# Fitting a nanobody to a ribonuclease 3 domain

The target is the double-stranded RNA-binding domain of ribonuclease 3 from Rhodobacter capsulatus. The site spans strands and neighbouring loops, mixing charged side chains with small hydrophobic patches.

Target sequence: DPKTALQEWAQARGLPPPRYETLGRDGPDHAPQFRIAVVLASGETEEAQAGSKRNAEQAAAKALLERLER

Starting nanobody: QVQLQESGGGLVQPGGSLRLSCIASGRIDDNYLVGWFRQVPGKERTFVSGIFWDDDETYYVNSVKGRFTISRDRAKNTVYLQMNSLKPEDTAVYYCAALDKRSLKRYWGQGTQVTVSS

Modelled complex:
């Protein structure tokens, strides 16, 4: 689970859990698109968009973790 | 738009103290993460300490815990870094940074040099 993996990444470095922010909601009511950012206290960020907040959060966490582990 | 201005850097002997200040000249609200980074020539800027503007949660890289303290004055739109027990390895340019969590825009100051040497 990418949210759990990112939280573990942060904890290993003495950082708080990542924070998730809703940047916006677009699209029709029956097919919404949520834009979510993940923010680490170190200032690292990524955003993603998906049809639910949970899926957008997971996508943002996955993207950030992949960048951090490169 | 936010502009950041650091002050308080200088030359200090090992074991000494400095207090850095960062004054924001734009609007800082509860959606901001503000903090300090440092950069040694030839290396990337690295995180030192941060504070979420909406609460008192503060964070430090392990190498400065117990020696550095970040704080803020909401009325003066100012963030401080109290640096105690300074070591030569703390020598770097220190940058103030602000991140708007809603837009993901990041703002940097111009940096202030801290040199710890005999």
């Amino acid at each position: 689970d990418p949210k759990t993996a990112l939280q573990e990444w942060a904890q290993a470095r003495g950082l708080p859990p990542p924070r998730y922010e809703t940047l916006g909601r677009d699209g029709p009511d029956h097919a919404p698109q949520f834009r979510i950012a993940v923010v680490l206290a170190s200032g690292e960020t990524e955003e993603a968009q998906a049809g639910s907040k949970r899926n957008a959060e997971q996508a943002a966490a996955k993207a950030l973790l992949e960048r951090l582990e490169r | 738009q936010v502009q950041l201005q650091e002050s308080g850097g200088g030359l200090v002997q090992p074991g000494g103290s400095l207090r850095l200040s960062c004054i924001a000249s734009g609007r800082i609200d509860d959606n901001y993460l503000v903090g300090w980074f440092r950069q040694v020539p030839g290396k990337e800027r690295t995180f030192v300490s941060g504070i979420f503007w909406d609460d008192d949660e503060t964070y430090y890289v392990n190498s400065v815990k117990g020696r550095f303290t970040i704080s803020r004055d909401r009325a003066k739109n100012t963030v401080y870094l109290q640096m105690n027990s300074l070591k030569p390895e703390d020598t770097a340019v220190y940058y103030c940074a602000a991140l708007d969590k809603r837009s993901l825009k990041r703002y940097w100051g111009q940096g202030t040099q801290v040199t710890v040497s005999s």

All structures and outcomes here are computed predictions, not laboratory measurements. Numbering is sequential along each chain, and residues belong to the binder unless marked as the target's. Each design is built on and compared with the best design so far.

## Design 1: phenylalanine 52 to tyrosine, tyrosine 59 to leucine

Problem: What do these two CDR2 replacements do to the starting nanobody?

Solution: The pair is predicted to strengthen binding and is kept. Tyr52 still lies against target Arg19, and Leu59 against target Pro16, though both positions lose target Ala41. Framework Phe47 gains target Pro16, and Asn62 forms a backbone hydrogen bond with target Gly14, while CDR3 sheds some contacts. A shifted fit may explain the gain, but neither replacement can be credited alone.

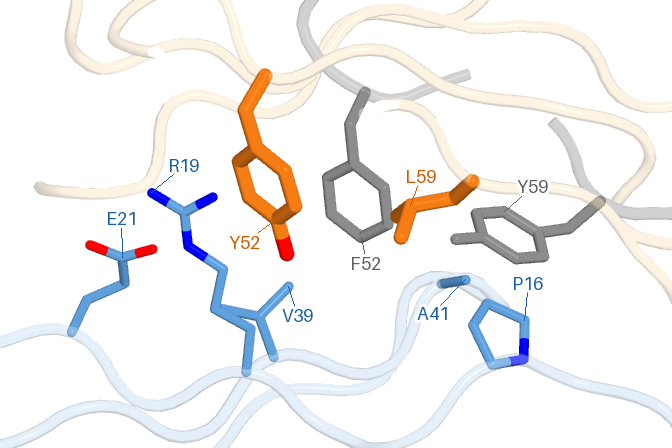
Phenylalanine 52 to tyrosine and tyrosine 59 to leucine near target Pro16, Arg19 and Ala41, with old side chains gray, new ones orange and target residues blue. Each close-up shows one of several predicted models, with close polar atoms joined by dashes; the text follows the consensus of the predictions, so the two can differ.

## Design 2: tyrosine 52 to glutamine, leucine 59 to phenylalanine

Problem: What if the aromatic ring sits at 59 instead of 52?

Solution: Binding is far less likely, by the model. No reliable pose emerges, so the contacts with target Arg19 and Pro16 cannot be followed. Either replacement could be responsible.

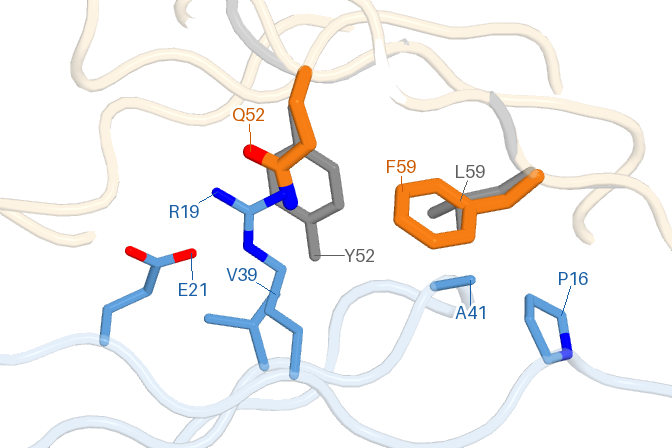
Tyrosine 52 to glutamine and leucine 59 to phenylalanine, laid onto the earlier pose near target Pro16 and Arg19.

## Design 3: tyrosine 52 to glutamine, leucine 104 to tryptophan

Problem: How does Gln52 fare alongside a larger CDR3 residue?

Solution: This design is predicted to bind much worse, and its placement is uncertain. Glutamine removes the ring from target Arg19, and tryptophan might crowd target Thr45, where Leu104 rests. Their effects cannot be separated.

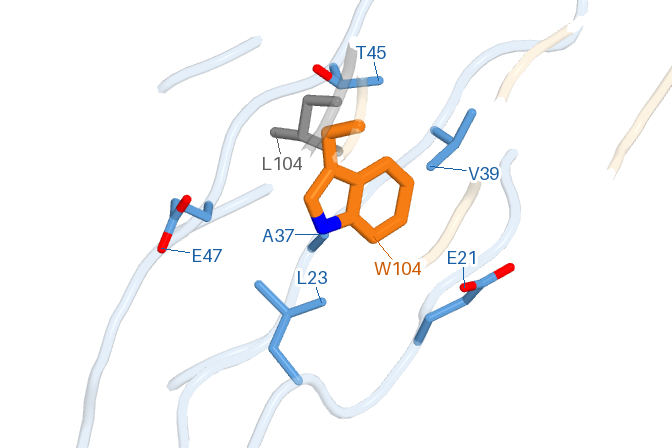
Leucine 104 to tryptophan near target Val39, Thr45 and Glu47.

## Design 4: tyrosine 52 to phenylalanine

Problem: What happens when only the hydroxyl is removed?

Solution: The modelled interaction gets much weaker, with no dependable pose. Although the starting nanobody has Phe52, the hydroxyl beside target Arg19 appears important once Leu59 is present.

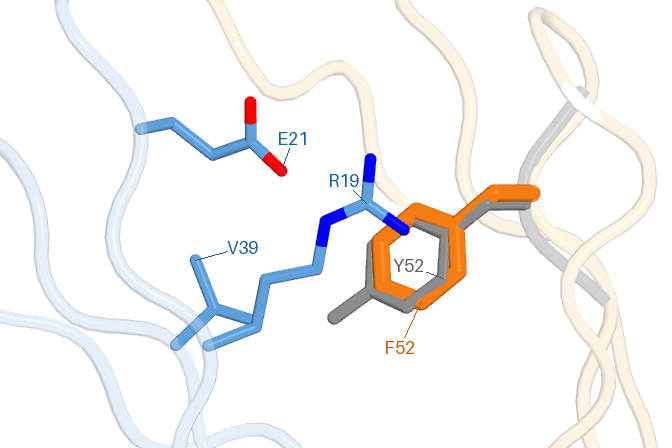
Tyrosine 52 to phenylalanine near target Arg19, Glu21 and Val39.

## Design 5: tyrosine 52 to leucine, lysine 101 to serine

Problem: What follows from smaller side chains in CDR2 and CDR3?

Solution: Together they are predicted to diminish binding sharply, and the model finds no convincing pose. The ring on target Arg19 and the lysine that pairs with target Glu21 both go, so the cause is ambiguous.

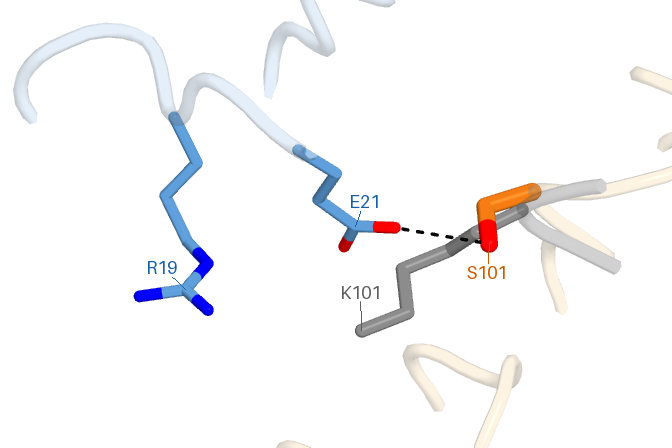
Lysine 101 to serine near target Arg19 and Glu21.

## Design 6: lysine 101 to isoleucine

Problem: How does a branched hydrophobic residue fare at this CDR3 position?

Solution: Isoleucine is predicted to boost binding and carries forward. Lys101 forms a salt bridge with target Glu21 but sits near the equally positive target Arg19. Ile101 instead nestles against target Glu21 and Val39, while Arg102 gains a hydrogen bond to the backbone of target Leu23. Less repulsion and better packing plausibly outweigh the lost bridge.

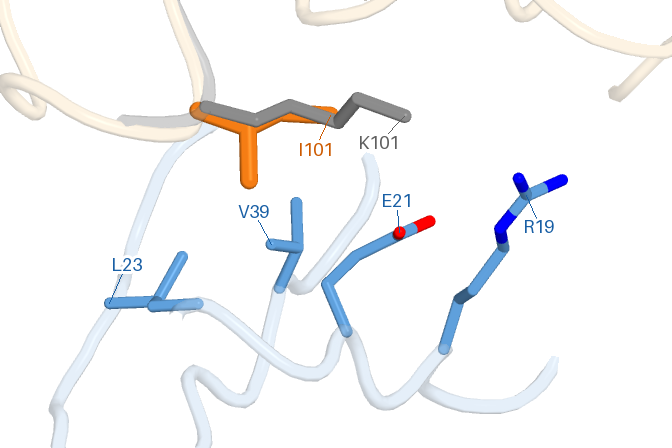
Lysine 101 to isoleucine near target Arg19, Glu21 and Val39.

## Design 7: aspartate 54 to serine, arginine 106 to glutamine

Problem: What comes of neutralizing one charge each in CDR2 and CDR3?

Solution: The modelled interaction gets stronger, and both replacements stay. Asp54 pairs with target Arg19 but lies near negative target Glu21. Ser54 hydrogen-bonds to that arginine without the repulsion, a possible source of the gain. Gln106 hydrogen-bonds to the backbone of target Gly43, as Arg106 does, but packs less against it. Their separate contributions are unknown.

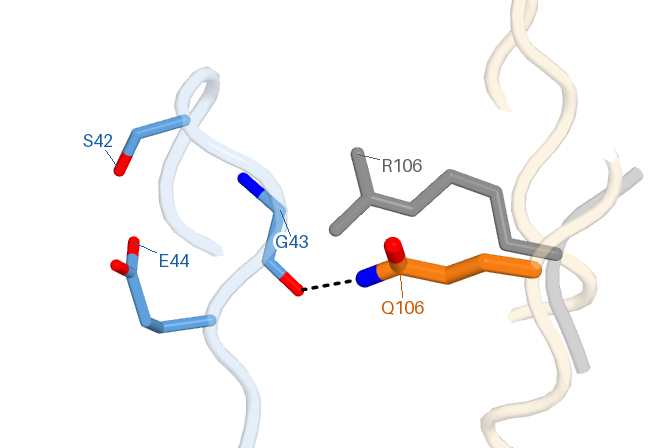
Arginine 106 to glutamine near target Ser42, Gly43 and Glu44.

## Design 8: leucine 33 to tyrosine, aspartate 55 to tryptophan

Problem: What do aromatic replacements in CDR1 and CDR2 bring?

Solution: They are predicted to weaken binding greatly. Leu33 only grazes target Val39, whereas Tyr33 touches target Ala41 and hydrogen-bonds to its backbone. Trp55, however, trades a salt bridge with target Arg19 for packing, and the Ser54 and Arg102 hydrogen bonds vanish. These losses may outweigh the new contacts.

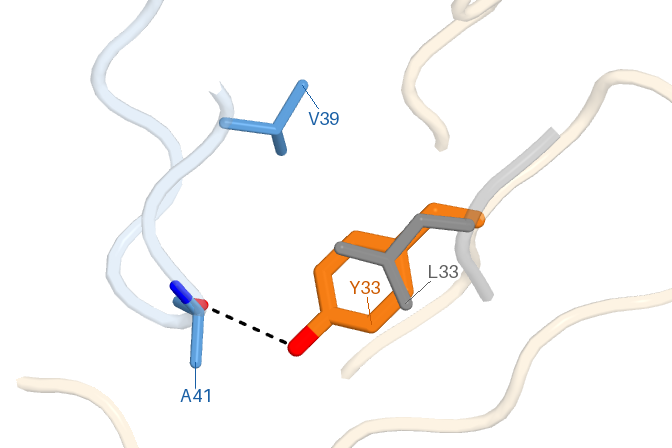
Leucine 33 to tyrosine near target Val39 and Ala41.

## Design 9: aspartate 55 to glutamate

Problem: What happens when this acid grows by one carbon?

Solution: The design is predicted to bind far worse. Glu55 keeps the salt bridge with target Arg19, but Ser54 loses its hydrogen bond there. The longer side chain probably disturbs the arrangement around the arginine.

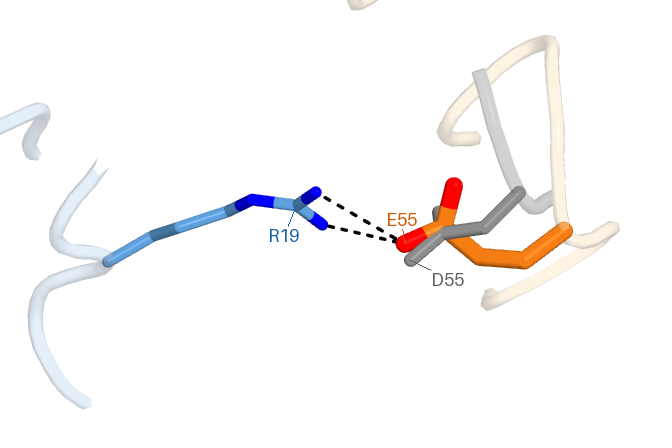
Aspartate 55 to glutamate beside target Arg19.

## Design 10: tyrosine 52 to phenylalanine

Problem: How does phenylalanine fare with Ser54, Ile101 and Gln106 present?

Solution: The modelled interaction again gets much weaker. This time a pose is available, and Phe52 covers target Arg19 as tyrosine does. The hydroxyl seems to matter, though the contacts do not show why.

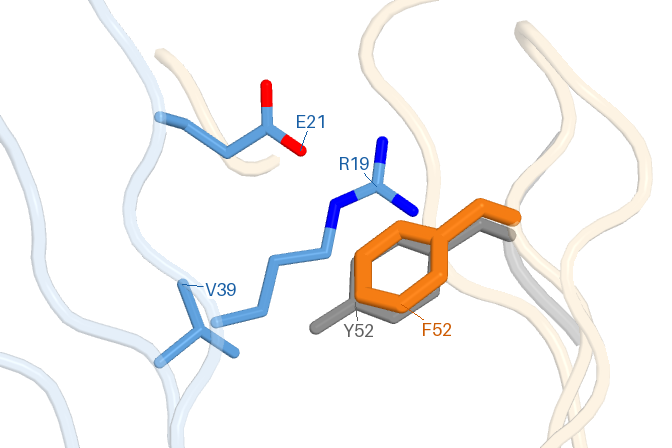
Tyrosine 52 to phenylalanine near target Arg19, Glu21 and Val39.

## Design 11: tyrosine 52 to leucine, leucine 59 to glutamine

Problem: What results from an aliphatic residue at 52 and a polar one at 59?

Solution: The nanobody becomes far less likely to bind, by the model. Gln59 stays on target Pro16, but Leu52 hardly reaches target Arg19, and both Ser54 and Asp55 lose their bonds to it. The ring may help position that arginine, although the second replacement clouds the inference.

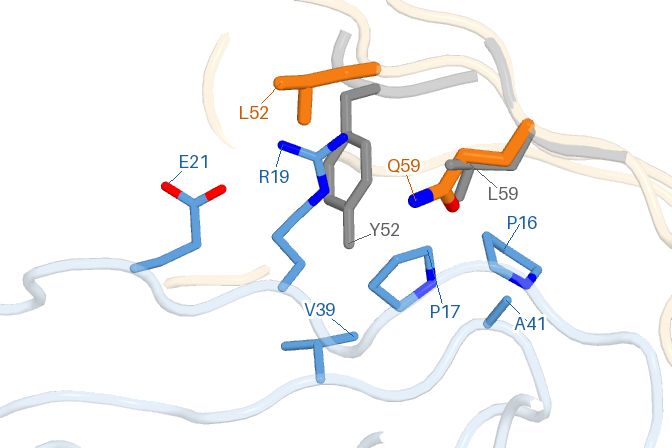
Tyrosine 52 to leucine and leucine 59 to glutamine near target Pro16 and Arg19.

## Design 12: tyrosine 52 to histidine

Problem: How does a smaller, polar ring compare?

Solution: Histidine is predicted to weaken binding. It still rests on target Arg19, and the penalty is milder than with phenylalanine. A ring with a polar group may partly mimic tyrosine.

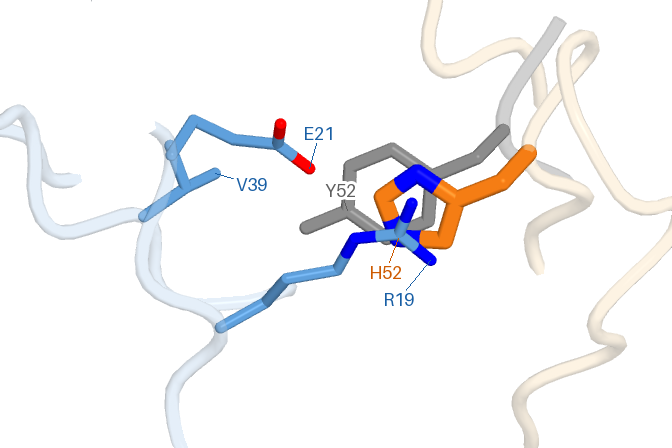
Tyrosine 52 to histidine near target Arg19, Glu21 and Val39.

## Design 13: aspartate 55 to glutamine

Problem: What does a neutral amide do here?

Solution: It is predicted to diminish binding greatly. The salt bridge with target Arg19 gives way to no lasting contact, and the Ser54 and Arg102 hydrogen bonds disappear. Glutamine is both uncharged and longer, and either feature could contribute.

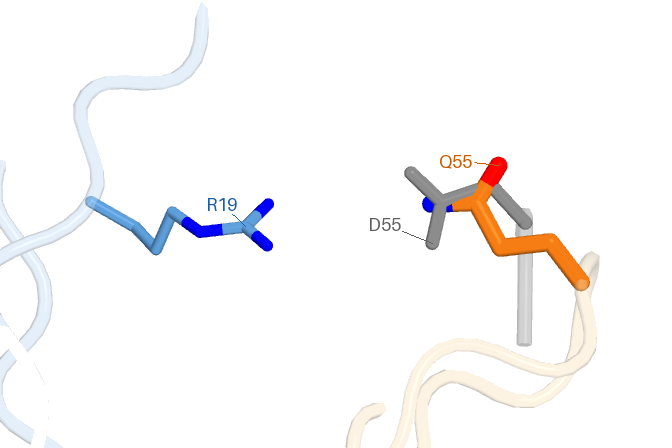
Aspartate 55 to glutamine beside target Arg19.

## Design 14: leucine 59 to glutamine

Problem: What is the effect of this replacement alone?

Solution: The design is predicted to bind worse. Gln59 still meets target Pro16, while Arg102 loses its hydrogen bond. Proline's nonpolar ring probably suits leucine better. The drop is smaller than in design 11, implicating Leu52 there too.

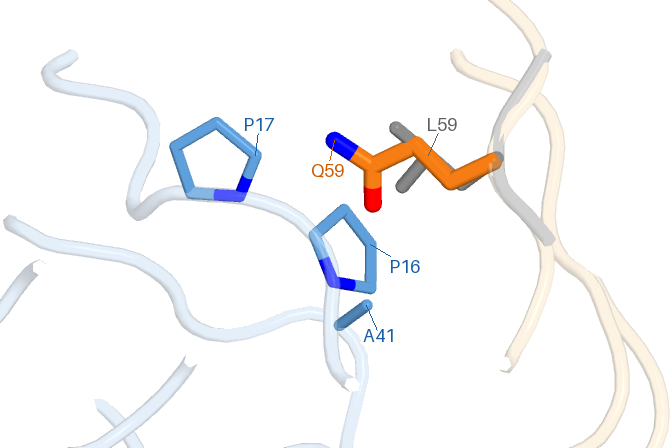
Leucine 59 to glutamine near target Pro16, Pro17 and Ala41.

## Design 15: tyrosine 52 to serine

Problem: What about a hydroxyl without a ring?

Solution: Binding is much less likely, by the model, and no pose is trustworthy. Serine is presumably too short to cover target Arg19 or to put its hydroxyl where tyrosine does.

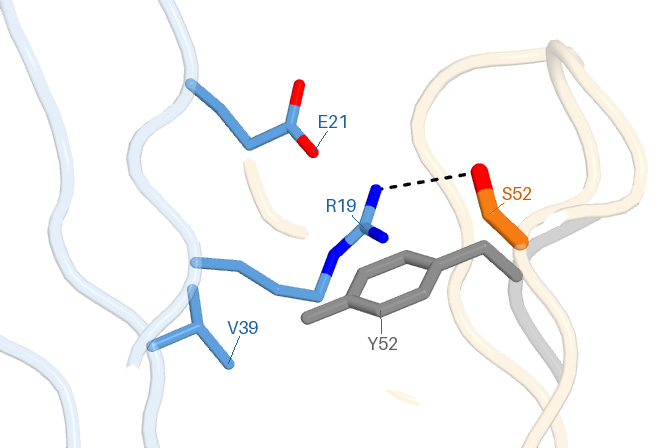
Tyrosine 52 to serine near target Arg19, Glu21 and Val39.

## Design 16: aspartate 55 to tyrosine

Problem: How does a polar aromatic compare with the acid?

Solution: Tyrosine is predicted to weaken binding substantially. A hydrogen bond to target Arg19 replaces the salt bridge, and the Ser54 and Arg102 hydrogen bonds are lost. Every replacement tried at 55 costs Ser54 its bond, suggesting that aspartate's short length matters.

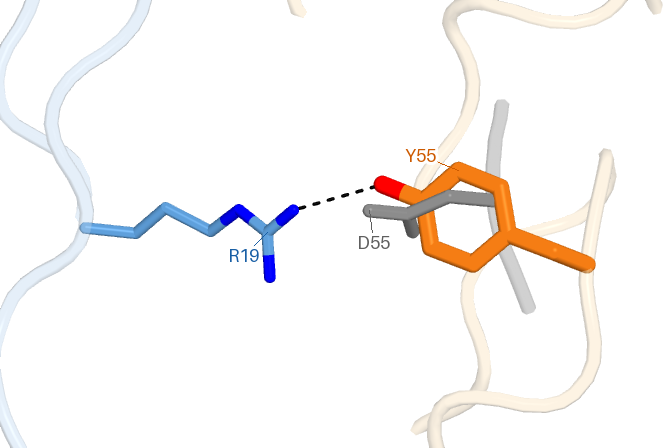
Aspartate 55 to tyrosine beside target Arg19.

## Design 17: tryptophan 53 to leucine

Problem: What happens when this CDR2 residue becomes smaller and aliphatic?

Solution: The design is predicted to bind better and becomes the best design so far. Neither residue consistently touches the target, and Arg102 and Gln106 lose their hydrogen bonds to the target's backbone. The contacts do not explain the gain, which may come from the loop's shape.

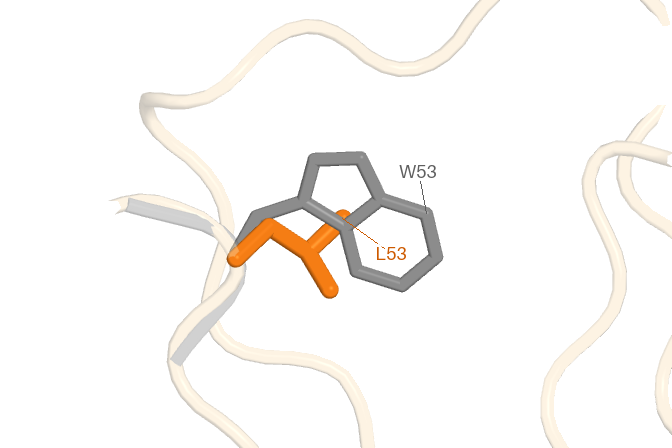
Tryptophan 53 to leucine, with no target residue close enough to draw.

## Design 18: tyrosine 52 to phenylalanine, serine 54 to leucine

Problem: What follows when both positions lose their hydroxyls?

Solution: The modelled interaction gets far weaker. Phe52 remains against target Arg19, but Leu54 only brushes it and cannot replace serine's hydrogen bond. Gln106 regains its bond to target Gly43. Since Phe52 alone fares badly in earlier designs, leucine's share is unclear.

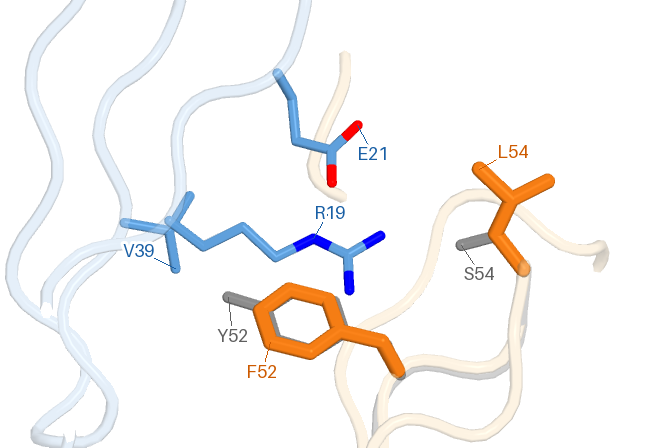
Tyrosine 52 to phenylalanine and serine 54 to leucine near target Arg19, Glu21 and Val39.

## The final design

Design 17 is the best overall, carrying Tyr52, Leu53, Ser54, Leu59, Ile101 and Gln106. It is predicted to bind far better than the starting nanobody, with a confidently modelled interface.

Final sequence: QVQLQESGGGLVQPGGSLRLSCIASGRIDDNYLVGWFRQVPGKERTFVSGIYLSDDETLYVNSVKGRFTISRDRAKNTVYLQMNSLKPEDTAVYYCAALDIRSLKQYWGQGTQVTVSS

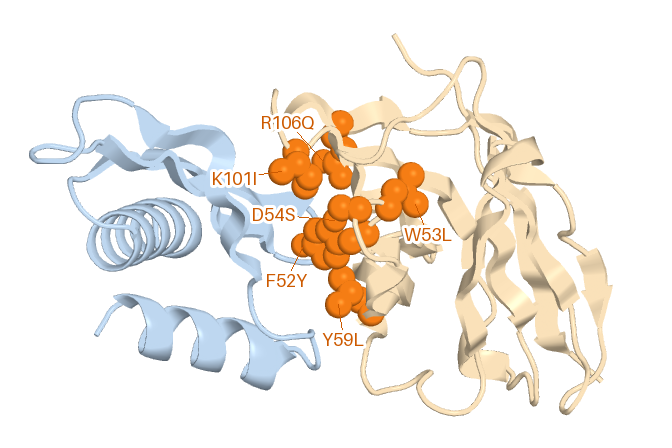
The final complex, with the target pale blue, the binder pale orange and side chains that differ from the start as orange spheres.

## What this target wants

The predictions favor surrounding target Arg19 with CDR2: Tyr52 for packing, Ser54 for a hydrogen bond, and Asp55 and Glu57 for salt bridges. Position 52 does best with both ring and hydroxyl, and 55 with a short acid.

They also favor hydrophobic Leu59 against target Pro16 and uncharged Ile101 against target Glu21. Away from the target, leucine outperforms tryptophan at 53. Framework Phe37, Phe47 and Asn62 meet the target's loops, while Leu99 and Leu104 rest on target Thr45, though none of these five is varied alone.

The predictions argue against replacing Tyr52, lengthening or neutralizing Asp55, or putting glutamine at 59. Because target Arg19 and Glu21 lie close together, they also suggest avoiding charges that attract one while repelling the other.